# A helical minibinder against a fungal N-terminal domain

The starting design is a minibinder of 75 residues that lays two helices across a helical face of its target, a fungal N-terminal domain-containing protein from the Colletotrichum orbiculare species complex.

Target sequence: MEVSLGVIALTGQIVNTSLRLKRVIDSFNSAEDAFVNLRFKLECTAQTCGAARQIIEDEEESSDAPPSLLRKQGPVLLAEIDKSLRKLEELLPKSDIKGKKPRRARQGIHSFLKSDTMATLSRHLDEEVFLLTTMLTLTVW

Starting design: MSFLDKLPENYEELLFYLRPNVELIEEIAELRREKRRVRRSGEDSEEVIRALDEMEEEAKPELREVWSKIMELVQ

In silico complex, binder last:
Amino acid sequence: MEVSLGVIALTGQIVNTSLRLKRVIDSFNSAEDAFVNLRFKLECTAQTCGAARQIIEDEEESSDAPPSLLRKQGPVLLAEIDKSLRKLEELLPKSDIKGKKPRRARQGIHSFLKSDTMATLSRHLDEEVFLLTTMLTLTVW
Amino acid sequence: MSFLDKLPENYEELLFYLRPNVELIEEIAELRREKRRVRRSGEDSEEVIRALDEMEEEAKPELREVWSKIMELVQ
């Protein structure tokens, strides 16, 4: 069964993207609410997706019973979370792994993190993470 | 009107409870995984399973309390 491998790969991508985004946020050394809240959200996202991966794997190893809602829908939701995080990373104004114009890149990123576009993306991610959290809670209830 | 620490928003308070919610989920899942490991080991200790069951039953009310706070915040 290849479901566990797909979920492991998705979760790995989610964690890696979250860490890259957190490093960008941390480079500003900022106490602004936008930065603090996004950092916390990225941590919660990674932790929640990691928990989902582990529980899905546990169910695959031990269950002859019909798959739970989490096992059926969790991988789809993880894929949507992965897409949301990658879109956020893509829209960063030249986060510039190559580092050619760091001051302009920093100002562009700073402005983007406070933008209406960022707020919209962030809210969409929250809805996906909250839905996943709901599935997790129902699964272990 | 610059709030240095927190805005009084449901969203920020919601995030505060999401972390302990996930931690309790992880604890319950780990307890269930440990029970399966003990059963598979052939070292069938009813007393160990009972202890793990008790730990799980202690964690569930905590999860329900945290989840109730979350649900209050989202209505």
């Amino acid at each position: 069964m290849e479901v566990s491998l797909g979920v492991i790969a998705l979760t790995g991508q989610i964690v890696n993207t979250s860490l890259r985004l957190k490093r960008v946020i941390d480079s500003f050394n900022s106490a602004e609410d936008a930065f603090v809240n996004l950092r916390f959200k990225l941590e919660c996202t990674a932790q929640t997706c990691g928990a989902a991966r582990q529980i899905i794997e546990d169910e695959e190893e031990s269950s002859d019973a019909p798959p739970s809602l989490l096992r059926k829908q969790g991988p789809v939701l993880l894929a949507e979370i992965d897409k949301s995080l990658r879109k956020l990373e893509e829209l960063l104004p030249k986060s510039d792994i190559k580092g050619k114009k760091p001051r302009r890149a920093r100002q562009g990123i700073h402005s983007f993190l406070k933008s209406d576009t960022m707020a919209t993306l962030s809210r969409h991610l929250d809805e996906e993470v909250f839905l996943l959290t709901t599935m997790l809670t129902l699964t272990v209830w | 009107m610059s709030f240095l620490d927190k805005l009084p928003e449901n969203y920020e308070e919601l995030l505060f409870y999401l972390r302990p919610n996930v931690e309790l989920i992880e604890e319950i899942a780990e307890l269930r995984r440990e029970k399966r490991r003990v059963r598979r080991s052939g070292e069938d200790s009813e007393e160990v399973i009972r202890a793990l069951d008790e730990m799980e039953e202690e964690a569930k009310p905590e999860l329900r309390e945290v989840w109730s706070k979350i649900m209050e915040l989202v209505q």

Every structure and binding outcome described here is computed rather than measured.

The binder's first helix runs the length of the site. At one end, its Y11 meets target K41 and D126. In the middle, binder L15, V22, I25 and A29 rest on a strip that includes target F40, T48, L136 and I55. At the other end, binder R32 reaches target V140, while binder R33 and R36 pair with target D58. The second helix sets W67 against target F130, T134, T137 and W141.

Each variant carries two swaps and is compared with the template, the best design up to that point.

## The arginines and the flanks of the site

The first variant changes R to Q at position 32 and R to K at position 64. What these swaps do to predicted binding is weaken it. Binder R32 both hydrogen-bonds to the backbone of target V140 and lies against that residue, whereas the shorter glutamine keeps only the bond. Binder K64 still rests on target W141, as the arginine does. The lost packing at position 32 is a plausible cause, though the lysine may share the cost.

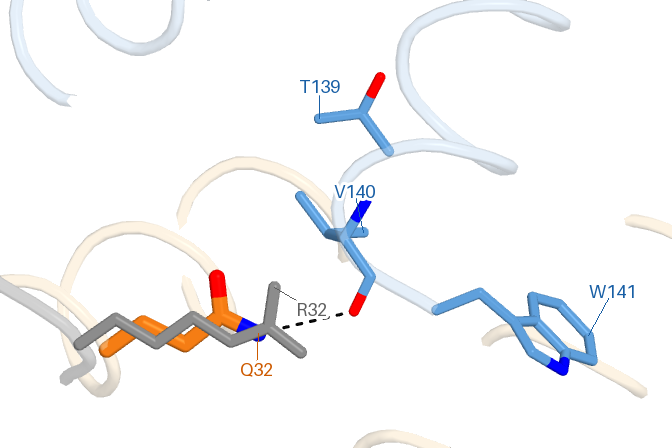
R to Q at binder position 32 beside target T139, V140 and W141, with the old side chain in gray, the new one in orange and target residues in blue. Only one of the repeated predictions is pictured each time, with dashes for its possible hydrogen bonds; only those that persist from model to model count as bonds in the text.

With Y to S at position 11 and E to Q at position 26, the variant is predicted to bind about as tightly as the template. Serine gives up the tyrosine's hydrogen bonds and packing with target K41 and D126, and only grazes D126. Binder Q26 stays on target A51 and adds a hydrogen bond to target Q47. Elsewhere, binder R40 gains a salt bridge to target E61, and binder I28 leaves target V140. Gains and losses may cancel, and neither swap is kept.

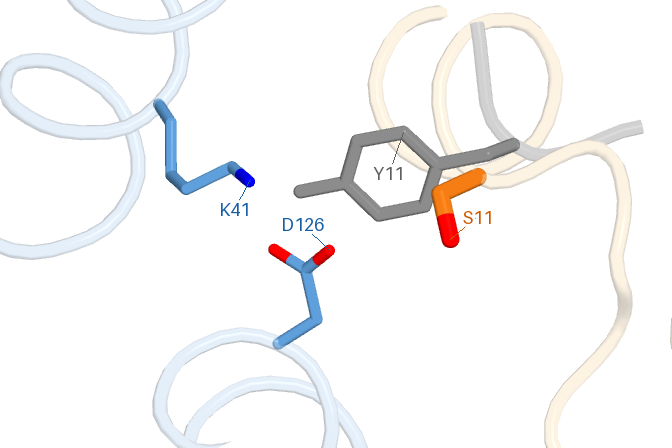
Y to S at binder position 11, with target K41 and D126.

Introducing R to K at position 19 and W to L at position 67 greatly decreases predicted affinity. In the template, binder R19 lies on target F40 and forms a salt bridge with target E43, while W67 spreads its ring from target F130 to W141. The variant cannot be placed reliably, so its contacts are unknown. Lysine preserves the charge, but leucine offers much less surface than tryptophan, making position 67 the likelier source of the loss.

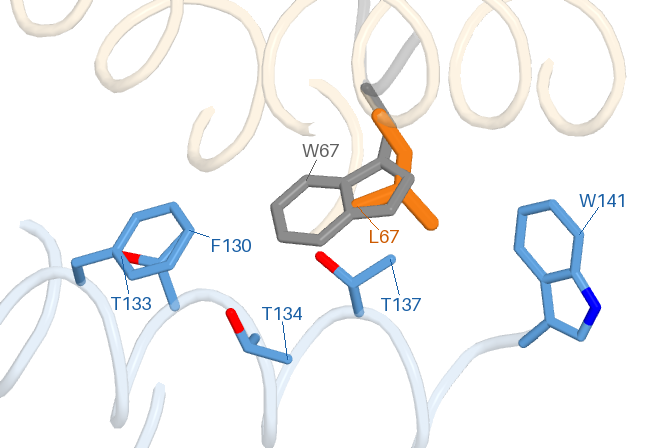
W to L at binder position 67, with target F130, T133, T134, T137 and W141.

The modelled effect of R to Y at position 33 and R to H at position 40 is to weaken binding sharply. Binder R33 normally lies along target Q54 and D58 and pairs with the aspartate's charge, while R40 only brushes target E61. Again no dependable arrangement emerges. Both swaps remove positive charge opposite an acidic stretch of the target, which may account for the result.

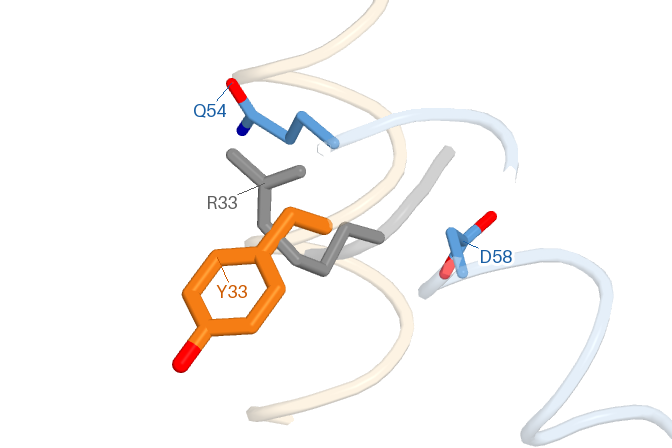
R to Y at binder position 33, with target Q54 and D58.

Carrying E to I at position 26 and R to I at position 32, the next variant is expected to bind far less tightly than the template. Binder I26 keeps the glutamate's contact with target A51, but I32 has no lasting hold on the target. An isoleucine side chain has neither arginine's reach nor a donor for the backbone of target V140. That loss probably matters, although a cost at position 26 cannot be excluded.

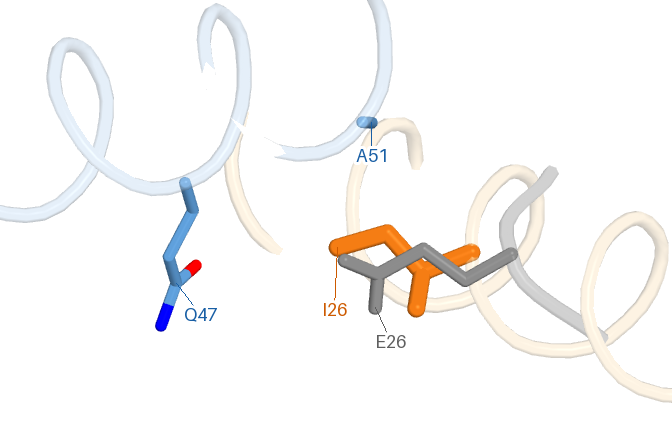
E to I at binder position 26, with target Q47 and A51.

Swapping N to Q at position 21 and R to H at position 36 lowers computed affinity by a wide margin. Binder Q21 retains the asparagine's hydrogen bond to target T137 and adds one to target T133. Binder H36, however, loses the salt bridge to target D58 and scarcely reaches target S62, and binder W67 comes off target F130. The added hydrogen bond apparently cannot pay for these losses.

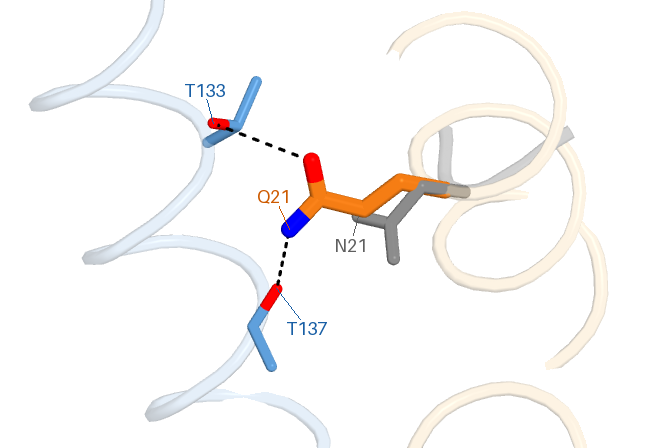
N to Q at binder position 21, with target T133 and T137.

What R to E at position 32 and R to S at position 33 do to predicted binding is weaken it severely. The arginines that hold target V140, Q54 and D58 are replaced together, and the variant has no trustworthy placement. Serine cannot form a salt bridge, and glutamate brings negative charge toward an already acidic region, so poorer charge matching is a reasonable inference.

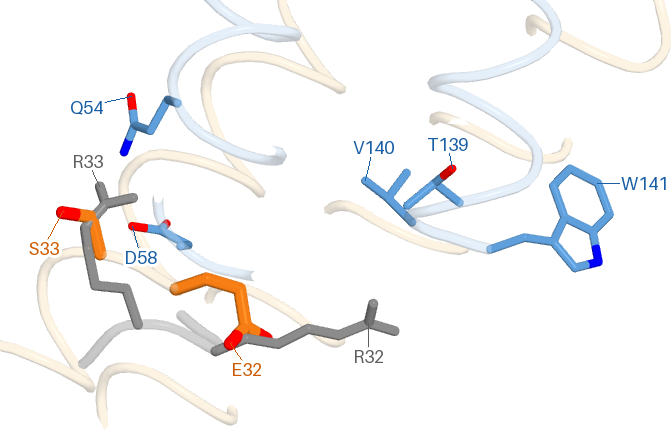
R to S at binder position 33 and R to E at position 32, with target Q54, D58, T139, V140 and W141.

## Around target D126 and F130

A variant with Y to S at position 11 and W to M at position 67 is predicted to bind less tightly than the template. Binder S11 again lets go of target K41 and only skims D126. Methionine keeps the contacts with target T134 and T137 but misses the aromatic F130 and W141. Binder M71 now touches target F130, and binder N21 target T133, yet these seem an incomplete substitute for the broad indole ring. The starting design remains the template.

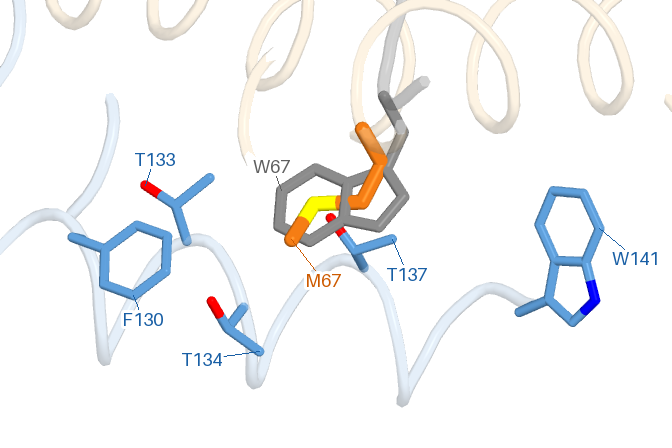
W to M at binder position 67, with target F130, T133, T134, T137 and W141.

Introducing D to E at position 5 and Y to S at position 11 increases predicted affinity. In a binder loop, D5 has no stable partner, and the longer E5 just reaches target E127. Serine once more trades the tyrosine's contacts with target K41 and D126 for a faint touch on D126. These contacts do not explain the gain, and neither swap is tested alone. Both are carried forward in the new template.

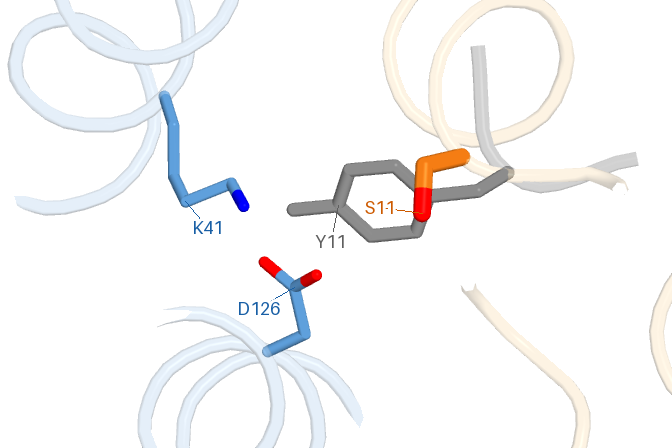
Y to S at binder position 11, beside target K41 and D126.

The computed effect of R to H at position 40 and W to V at position 67 is much weaker binding. Binder H40 loses only a marginal approach to target E61. Valine, by contrast, abandons the tryptophan's whole patch apart from a light touch on target T137. Binder L7 also leaves target D126, while binder N21 and R36 gain packing on target T133 and S62, respectively. The uncovered patch is the most likely cause.

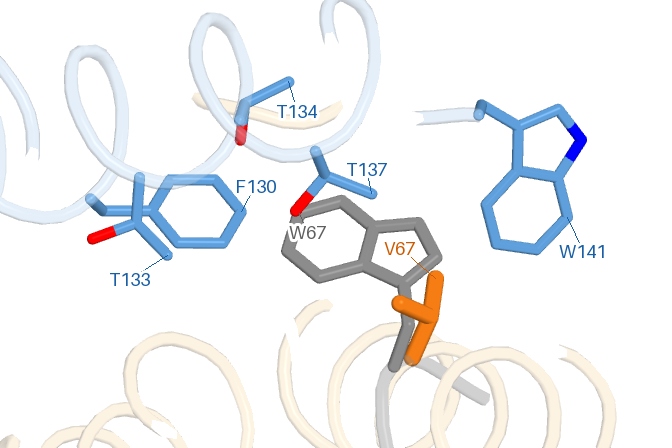
W to V at binder position 67, with target F130, T133, T134, T137 and W141.

With R to T at position 32 and I to M at position 70, the binder is expected to hold the target less tightly than the template does. Binder M70 sits on target F130 as isoleucine does, but T32 loses both the bond and the packing with target V140. New packing by binder L15, N21 and E26, on target N37, T133 and Q47 in turn, does not appear to compensate. The pattern again suggests that position 32 needs reach.

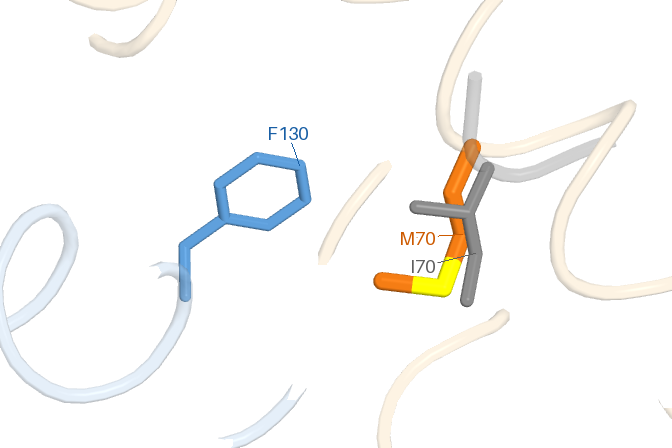
I to M at binder position 70, with target F130.

Changing E to Q at position 26 and W to T at position 67 cuts modelled affinity steeply. In this template, binder E26 hydrogen-bonds to target Q47 and rests on A51; the variant's own contacts are too uncertain to read. Since Q26 appears earlier in a variant with no net penalty, suspicion falls on the small, polar threonine, which is unlikely to span target F130 and W141 as tryptophan does.

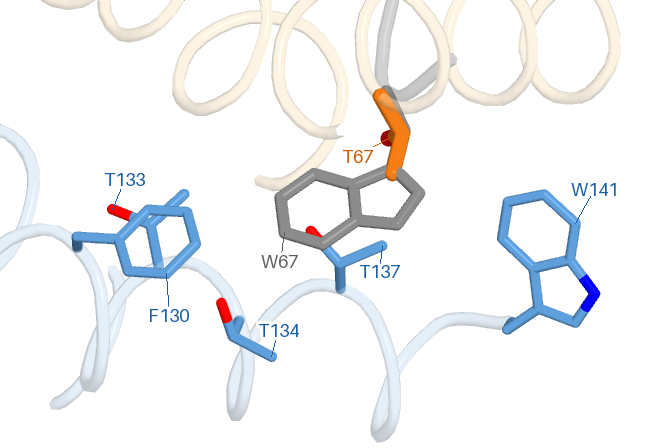
W to T at binder position 67, with target F130, T133, T134, T137 and W141.

## The central strip and its margins

What I to L at position 25 and E to L at position 26 do to predicted binding is weaken it. Binder L25 meets the same target residues as isoleucine: L136, T137 and V140. Binder L26 keeps target A51 but cannot hydrogen-bond to Q47, and binder A29 parts from target I55. Either the missing polar contact or a shift in how the helix sits could be responsible.

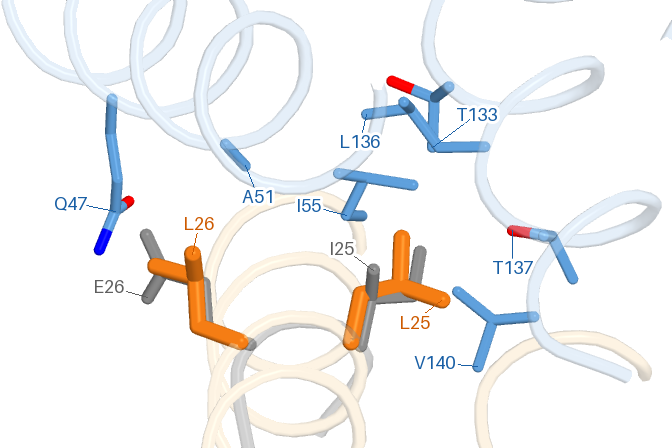
I to L at binder position 25 and E to L at position 26, with target Q47, A51, I55, T133, L136, T137 and V140.

The variant with M to A at position 1 and V to W at position 74 is modelled as binding less tightly than the template. Binder position 1 makes no persistent contact in either form. W74 keeps the valine's contact with target F130 and extends to target E127. Binder W67 gains target T133, while binder L7 loses target D126. The bulky ring may disturb the neighbouring loop, but the contacts do not settle the matter.

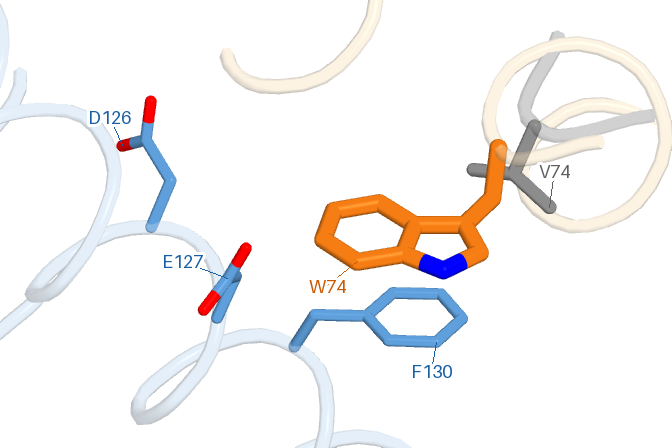
V to W at binder position 74, with target D126, E127 and F130.

Introducing L to Q at position 18 and I to V at position 25 raises predicted affinity. Binder Q18 keeps the leucine's contact with target T133 and also reaches F130. The smaller V25 holds target L136 and V140 but releases T137. Binder R19 gains packing on target C44, and binder R32 adds a hydrogen bond to the backbone of target T139, although binder E26 loses its bond to target Q47. The helix may be settling more closely, through either swap or both. This variant becomes the template.

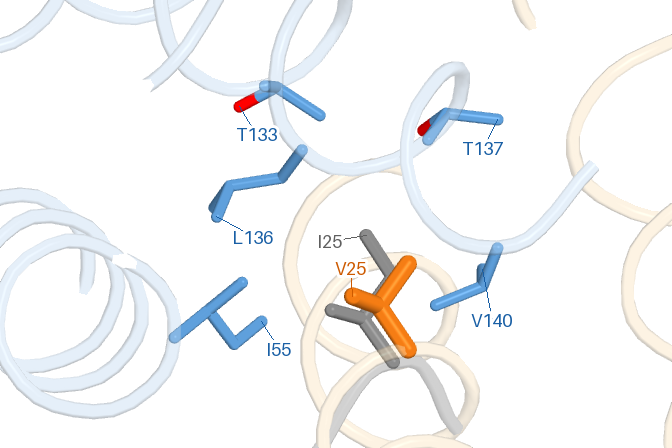
I to V at binder position 25, with target I55, T133, L136, T137 and V140.

The expected effect of E to D at position 12 and R to V at position 19 is to leave binding about as it is. Binder D12 preserves the hydrogen bond and packing with target N37. V19 still lies on target F40 and C44 but forfeits the salt bridge to E43, while binder E26 regains its bond to target Q47. Packing may therefore matter more than charge at position 19. The template is unchanged.

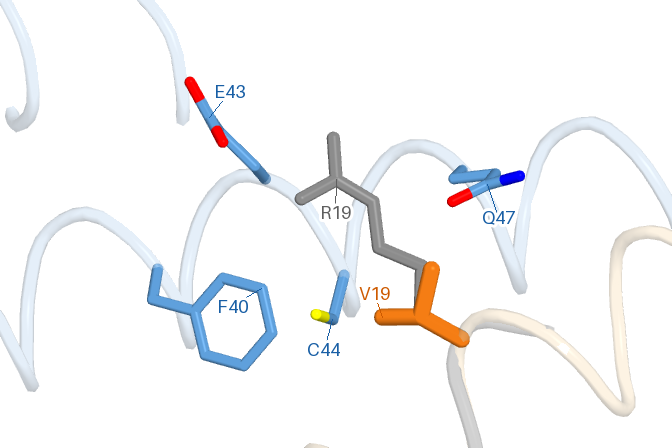
R to V at binder position 19, with target F40, E43, C44 and Q47.

With L to I at position 7 and I to V at position 70, the variant is predicted to bind about as tightly as the template. Binder L7 has no settled contact in this template, whereas I7 lies against target D126, E127 and F130. Binder V70 stays on target F130, and binder S11 gains a hydrogen bond to target K41. The added contacts bring no clear benefit, and neither swap is retained.

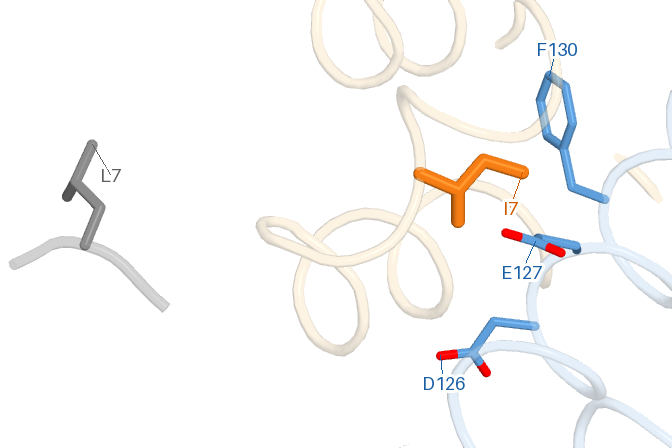
L to I at binder position 7, with the old binder laid onto the new pose beside target D126, E127 and F130.

## The interface as a whole

The best design carries D to E at position 5, Y to S at position 11, L to Q at position 18 and I to V at position 25. It is predicted to bind far better than the starting design, with a confidently modelled interface.

Final design: MSFLEKLPENSEELLFYQRPNVELVEEIAELRREKRRVRRSGEDSEEVIRALDEMEEEAKPELREVWSKIMELVQ

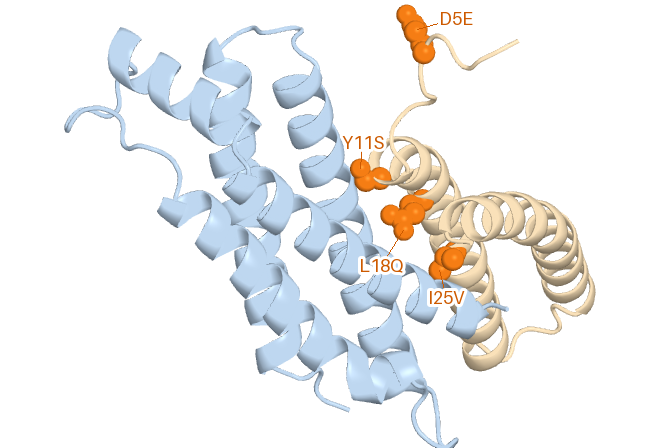
The whole final complex, with the target in pale blue, the binder in pale orange and side chains that differ from the start as orange spheres.

Because the swaps come in pairs, preferences at single positions are inferences. The predictions most consistently favor a broad aromatic side chain at binder position 67, where tryptophan covers target F130, T134, T137 and W141, and a long hydrogen-bond donor at position 32, where arginine reaches the backbone of target T139 and V140. They also favor arginines at binder positions 33 and 36, facing target D58. Every variant that replaces one of these four residues fares worse.

Along the central strip, the predictions favor binder Q18 together with a compact V25, and a polar side chain at position 26 near target Q47. Binder position 19 appears to need packing against target F40 and C44 more than it needs charge. At the margins, binder E5 with S11 is favored, position 12 accepts either acidic residue, and position 70 accepts isoleucine or valine.

The changes to avoid, on these predictions, are shrinking binder W67, shortening R32 and removing positive charge opposite target D58. With less certainty, the same goes for a hydrophobic side chain at binder position 26 and a bulky ring at position 74.